# Shaping a helical minibinder against a bacterial ribonuclease H-like protein

The target is a 14.7 kDa ribonuclease H-like protein from bacteria, and the starting design is a 66-residue minibinder with three helices.

Target sequence: MTLTIHIDGAARGNPGPAAFAAVFLQDGQLLLEEKQFVGKTTNNVAEYLALLHALRRAAQMGARRLHIFSDSELLVRQMTGVYQVRDPKLRQLYEQAQELVRQFEEVRLTHVPRKQNRQADKLCNQALDEAERLGLTDHHPS

Starting design: MFSFENLTFKEFLIVQEIFFELQNDPNLSDEERRAIYEQAMRASEDFDYNFGDPEARAAIEARRRQ

A model of the two together, with the target as the first chain:
């Protein structure tokens, strides 16, 4: 089984409320749309959490070959070995992602412009809008 | 009862999987969803705090090696 997956991670602030999304397709047909509010973190952490989620879900679905699309140039360049991962937090996420990648017969990771990643971006914004609607800043002592 | 404070890196990733399953239950009330999101906020804040100063931790480790 081969899956096409569009991922996105977003934060509203750096750090700020953050979410990720993954859109799974097979043979051009939509299978799943998934999103998660992750709490408060950075864009780059959210992007890696999106990748980790997509890899785990793809494995659970029995996929052996993946083509993953991301609008994060940093994520794609780090995962394909063009950039070193120097930030220790990102490095731990990167290493876990590489471990999961080795479980597949093939994983292709391709950078796309945001306008070619609209559904994943929309799902991220839906998760963030929902967290804002629920007033998640009420527990801060201030 | 579990605390989502002082999680190891692997524990944090497991907790993310748990939060995914909980958040995608279509039968959650707004009150339940808010509680889950608050736990996600606490887990992520503790994660960023524990790993949010990687240069200081790297410097300490480098100093220990001499």
């Amino acid at each position: 089984m081969t899956l096409t997956i569009h991922i996105d991670g977003a934060a509203r602030g750096n750090p700020g409320p953050a979410a990720f999304a993954a859109v799974f397709l097979q043979d051009g047909q939509l299978l799943l749309e998934e999103k998660q509010f992750v709490g408060k973190t950075t864009n780059n952490v959210a992007e890696y959490l999106a990748l980790l989620h997509a890899l785990r879900r793809a494995a659970q679905m029995g996929a052996r070959r993946l083509h993953i699309f991301s609008d994060s140039e940093l994520l794609v360049r780090q995962m394909t070995g063009v950039y070193q991962v120097r930030d220790p937090k990102l490095r731990q996420l990167y290493e876990q992602a590489q471990e999961l990648v080795r479980q597949f017969e093939e994983v292709r990771l391709t950078h796309v412009p945001r306008k070619q990643n609209r559904q994943a971006d929309k799902l991220c914004n839906q998760a963030l809008d929902e967290a804002e609607r629920l007033g998640l800043t009420d527990h801060h002592p201030s | 009862m579990f605390s989502f404070e002082n999680l190891t890196f692997k524990e944090f990733l497991i907790v993310q999987e748990i939060f995914f399953e909980l958040q995608n239950d279509p039968n959650l009330s707004d009150e339940e969803r808010r509680a889950i999101y608050e736990q996600a906020m606490r887990a992520s804040e503790d994660f960023d705090y524990n790993f949010g100063d990687p240069e200081a931790r790297a410097a300490i480790e480098a100093r220990r090696r001499q």

The binder's first helix runs from target Q92, L93 and Q96, past H53 and R56, to the strand that begins at E34. Its second helix starts near target E130 to L136, crosses F37 to K40, and ends against K89. All structures and binding effects described here come from computation, not experiment.

Each candidate is compared with its parent, the best design up to that point.

## 1. N to Q at position 24

Binder N24, on the first helix, hydrogen-bonds to the backbone of target K35. With the swap, engagement with the target likely intensifies, and Q24 is carried forward. Glutamine makes the same bond, so the contacts don't explain the gain, though its extra methylene may allow a more relaxed reach.

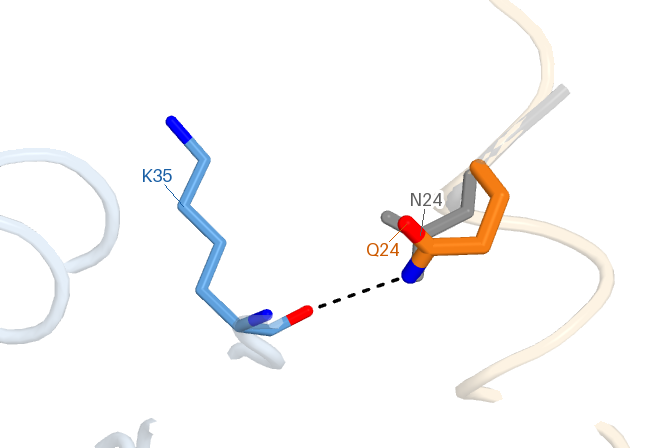
N to Q at position 24 beside target K35, with the old side chain gray, the new one orange and target residues blue. The close-ups each come from a single predicted structure, whose polar contacts are dashed; the description keeps to bonds found in a majority of the models.

## 2. A to G at position 40

Binder A40, in the second helix, rests its methyl against target F37. The swap is likely detrimental to binding, and the parent stays. Glycine only grazes target V38 and G39. It gives up a small nonpolar contact and probably loosens the helix too.

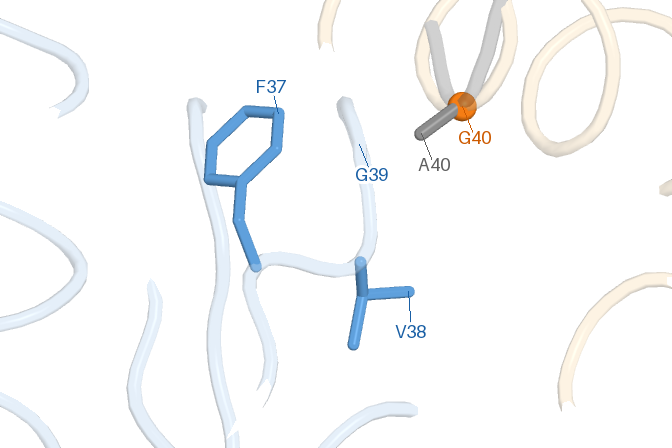
A to G at position 40, with target F37, V38 and G39.

## 3. S to T at position 44

One turn along, binder S44 lies against target G39 and K40 and hydrogen-bonds to the K40 backbone. This swap seems to help predicted binding, and T44 is kept. The hydrogen bond survives, and binder F47 now reaches target L93. The added methyl may settle this end of the helix while the hydroxyl does the same job.

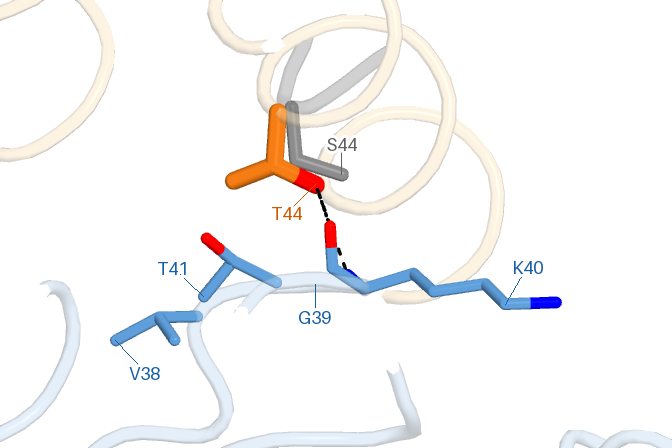
S to T at position 44, with target V38 through T41.

## 4. A to D at position 56

Binder A56 sits in the third helix with no lasting target contact. Once aspartate is introduced, the modelled interaction strengthens, and this becomes the parent. D56 forms a salt bridge with target K89, the likely source of the gain: an idle position now answers a positive charge.

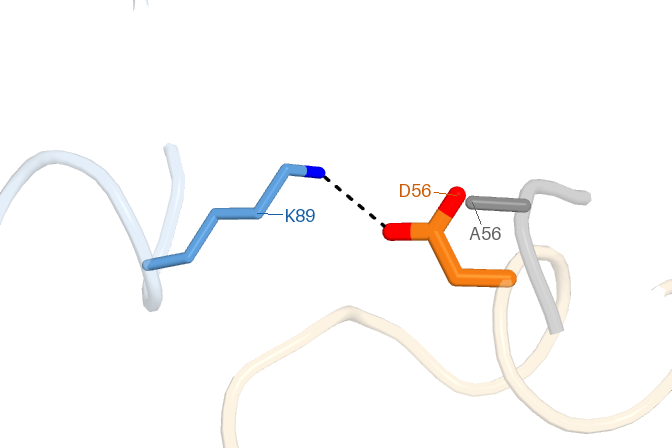
A to D at position 56, with target K89.

## 5. Y to P at position 37

Binder Y37, in the second helix, lies among target F37, E130, A131, L134 and L136. With proline, the design is predicted to become a far weaker binder and is set aside. The model cannot place it reliably, so there are no new contacts to read. Removing the ring presumably empties a broad, largely nonpolar site, and proline may also disrupt the helix.

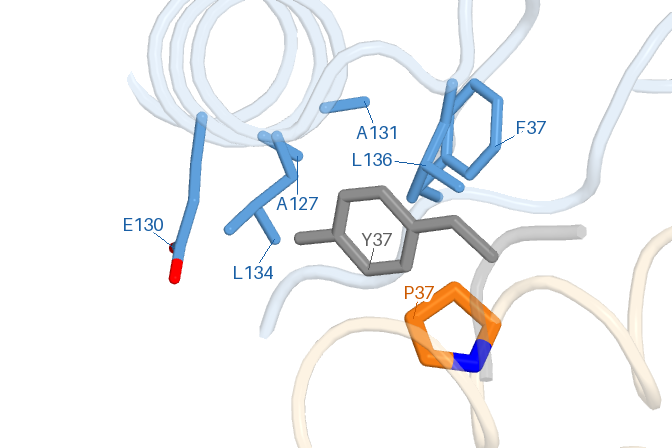
Y to P at position 37, with target F37, E130, A131, L134 and L136.

## 6. Q to Y at position 16

Binder Q16, on the first helix, hydrogen-bonds with target Q36 through both side-chain and backbone contacts. The tyrosine candidate falls far short of the parent in predicted binding and is dropped. Y16 instead leans on target V38 and bonds to its backbone, while binder Q23 and Q24 lose their backbone bonds to target F37 and K35. The ring seems to disturb a whole row of polar contacts.

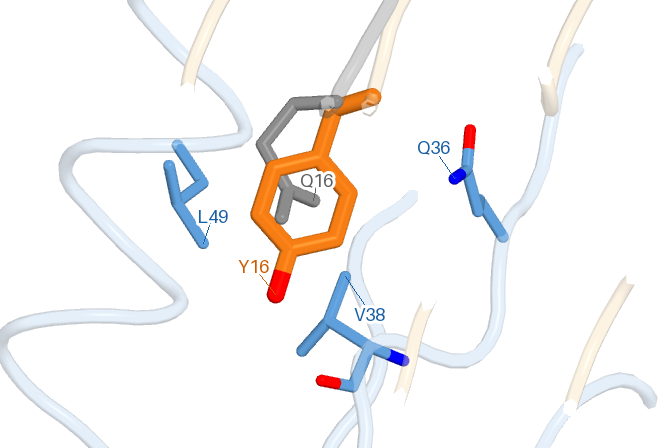
Q to Y at position 16, with target Q36, V38 and L49.

## 7. F to Y at position 20 and Q to L at position 66

Binder F20 sits against target E34, Q36 and H53, while binder Q66, at the chain's end, has no stable contact. Engagement with the target likely fades, and neither swap is kept. Y20 retains its neighbors and adds a hydrogen bond to target E34, and L66 remains uninvolved. Binder D53 comes near the like-charged target D87, which may cost something, but the blame cannot be assigned to either swap.

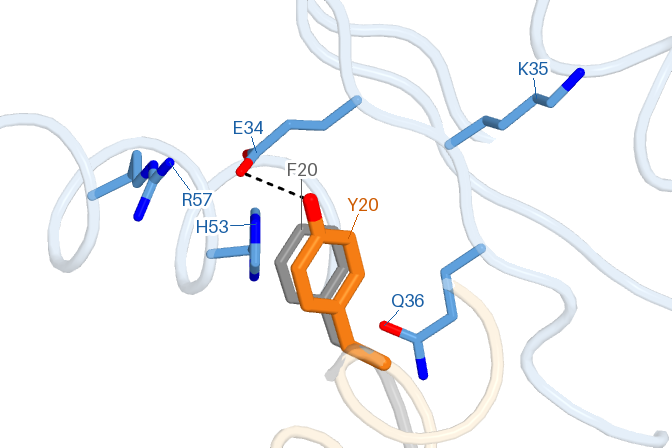
F to Y at position 20, with target E34, Q36 and H53.

## 8. E to D at position 38 and D to N at position 48

On the second helix, binder E38 brushes target L136 and binder D48 lies against target K89. The pair is likely neutral for binding, so the parent stands. D38 still only brushes L136. N48 stays against K89 and bonds to the target K40 backbone, while binder T44 moves its bond from target K40 to V38. The contacts appear to be reshuffled with little net effect.

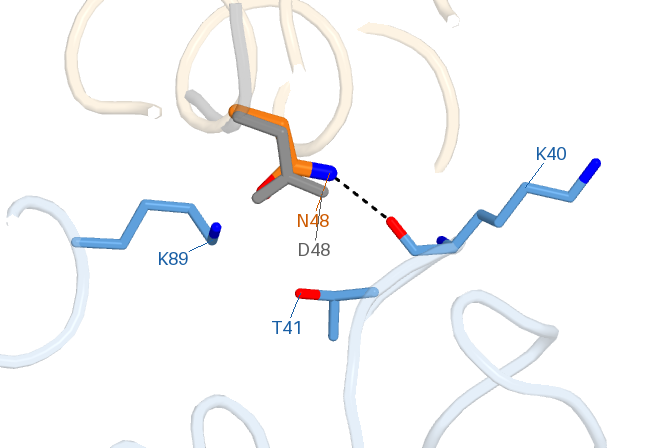
D to N at position 48, with target K40, T41 and K89.

## 9. F to I at position 47

Binder F47, late in the second helix, presses against target K89 and L93. The swap seems to hurt predicted binding badly and is discarded. I47 makes no persistent contact, binder F9 loses target Q96, and binder F51 loses its backbone bond to target K89. Isoleucine is hydrophobic too, but apparently lacks the reach and flat face needed here.

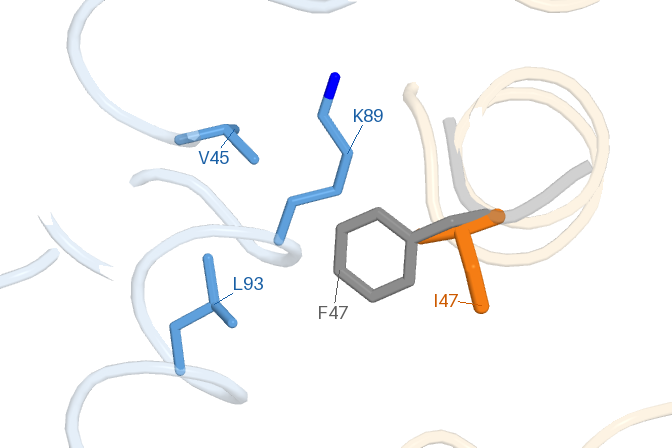
F to I at position 47, with target V45, K89 and L93.

## 10. F to H at position 9

Binder F9, early in the first helix, covers target Q92, L93 and Q96. Once histidine is introduced, the computed interaction weakens, and F9 stays. H9 hydrogen-bonds to both glutamines but no longer rests on L93. Bonds to groups that water can also satisfy probably repay little of the lost nonpolar contact.

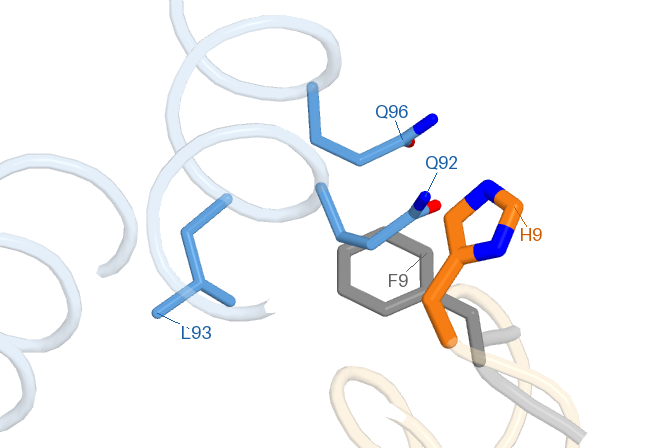
F to H at position 9, with target Q92, L93 and Q96.

## 11. Y to V at position 37

Binder Y37 still spans target F37 and the E130 to L136 patch. With valine, the design is expected to become a much weaker binder and is not kept. As with proline, no trustworthy pose emerges. Proline's backbone constraint is therefore unlikely to be the whole story, since both swaps remove the large aromatic side chain.

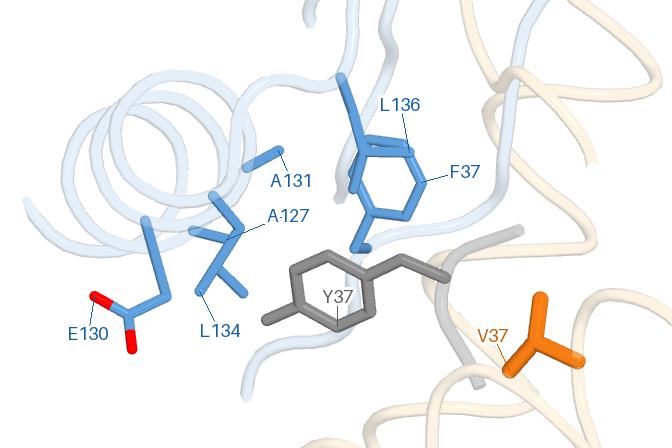
Y to V at position 37, laid onto the earlier design's pose, with target F37, E130, A131, L134 and L136.

## 12. M to Q at position 41 and D to L at position 48

Binder M41 stretches over target F37, G39 and K40, and binder D48 adjoins target K89. This candidate outperforms the parent in predicted binding, and both swaps go forward. Q41 touches only G39, while L48 contacts target T41 as well as K89. Binder F12 gains target L49, binder A40 loses target F37, and binder T44 shifts its bond to the target V38 backbone. Leucine may suit the nonpolar parts of threonine and lysine, but neither swap is tested alone, so the credit belongs to the pair.

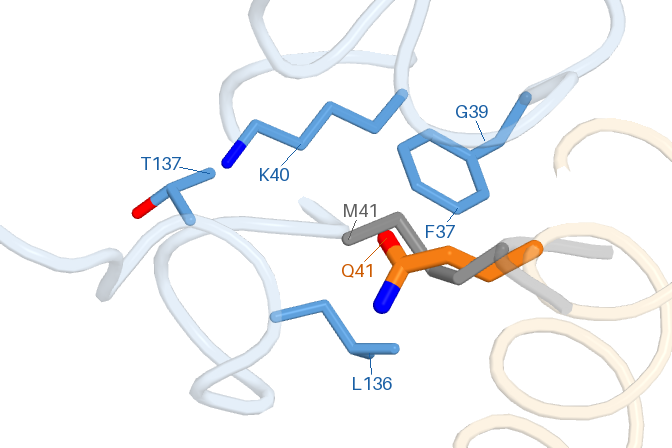
M to Q at position 41, with target F37, G39 and K40.

## 13. Q to Y at position 16

In the new parent, binder Q16 has the same bonds to target Q36. Engagement with the target likely fades sharply, and Q16 remains. Y16 lies against target V38 and L49, but the bonds to Q36 are gone, and binder Q23 loses its bond to the target F37 backbone. Again, added packing seems a poor trade for the polar network.

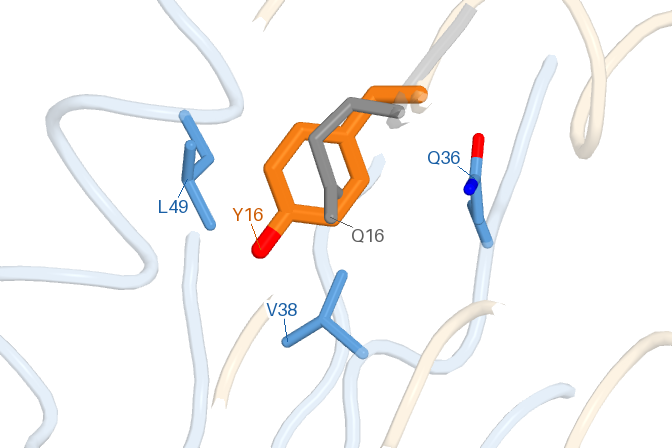
Q to Y at position 16, with target Q36, V38 and L49.

## 14. F to A at position 51

Binder F51, at the end of the second helix, rests on target Q92 and shares a backbone-to-backbone bond with target K89. The swap is likely detrimental to binding, and the parent holds. A51 merely touches K89, and although binder D53 gains a salt bridge to that lysine, binder Q23 and Q24 lose contacts along the target strand. The ring may help position the whole binder.

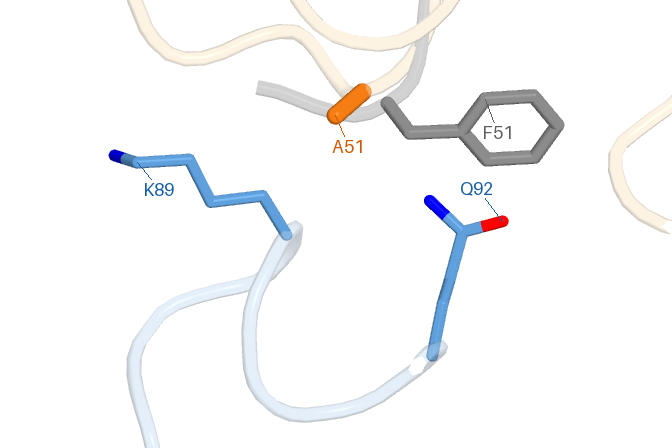
F to A at position 51, with target K89 and Q92.

## 15. Q to Y at position 16 and F to H at position 20

Binder Q16 bonds to target Q36, and binder F20 lies against target E34, Q36 and H53. The pair seems to hurt predicted binding and is dropped. Y16 touches target L49 and keeps only the backbone bond with Q36, while H20 hydrogen-bonds to E34 and Q36. The loss is milder than with Y16 alone, so histidine may partly restore the hold on Q36.

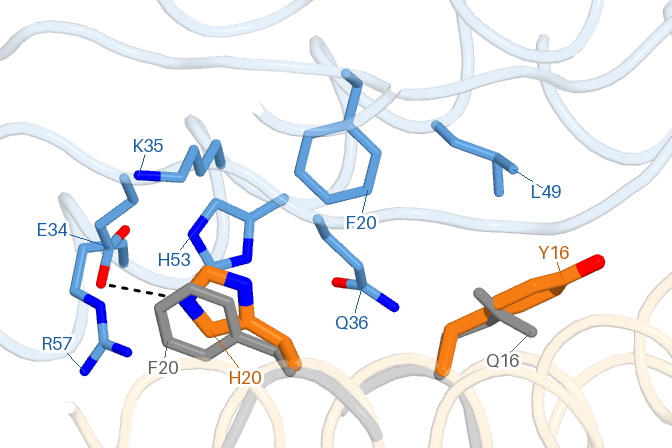
F to H at position 20 and Q to Y at position 16, with target E34, Q36, L49 and H53.

## 16. Q to V at position 23

Binder Q23, on the first helix, lies along target Q36 and F37 and bonds to the F37 backbone. Once valine is introduced, the predicted interaction weakens, and Q23 stays. V23 has no lasting contact, and binder Q24 loses its bond to target K35. Valine seems too short to reach the strand, and its side chain cannot hydrogen-bond.

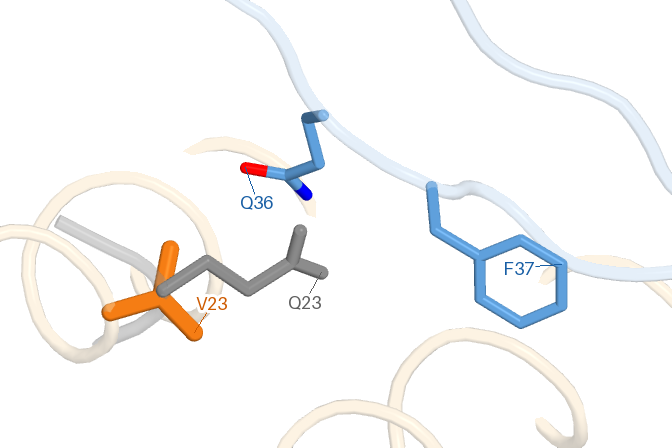
Q to V at position 23, with target Q36 and F37.

## The resulting design

The best design is candidate 12, carrying Q24, Q41, T44, L48 and D56. It is predicted to bind far better than the start, and its interface is modelled with confidence.

Final design: MFSFENLTFKEFLIVQEIFFELQQDPNLSDEERRAIYEQAQRATEDFLYNFGDPEDRAAIEARRRQ

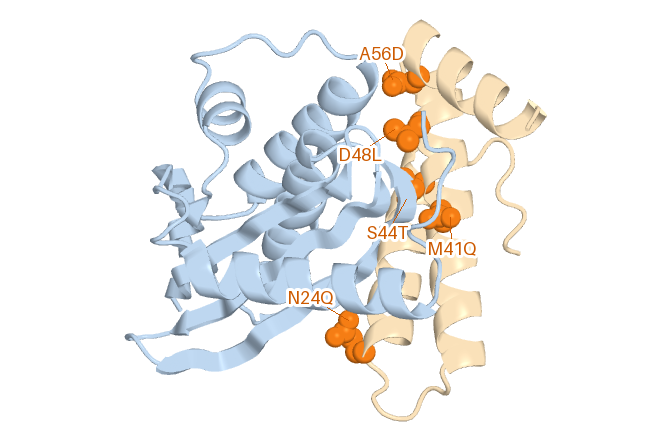
The final complex, with the target pale blue, the binder pale orange and side chains that differ from the start as orange spheres.

## What this target wants

The predictions favor large aromatic side chains on the binder, above all Y37 against target F37 and the E130 to L136 patch, and F47 against target K89 and L93. Binder F9 and F51 support them around target Q92.

Along the target strand from K35 to K40, they favor hydrogen-bonding side chains of suitable reach: glutamine at binder positions 16, 23 and 24, and threonine at 44. Target K89 appears to welcome an acid at binder position 56, while Q41 and L48 are supported only as a pair.

The predictions argue against shrinking the aromatic anchors, putting tyrosine at binder position 16, valine at 23 or glycine at 40, and trading nonpolar contact for hydrogen bonds at 9.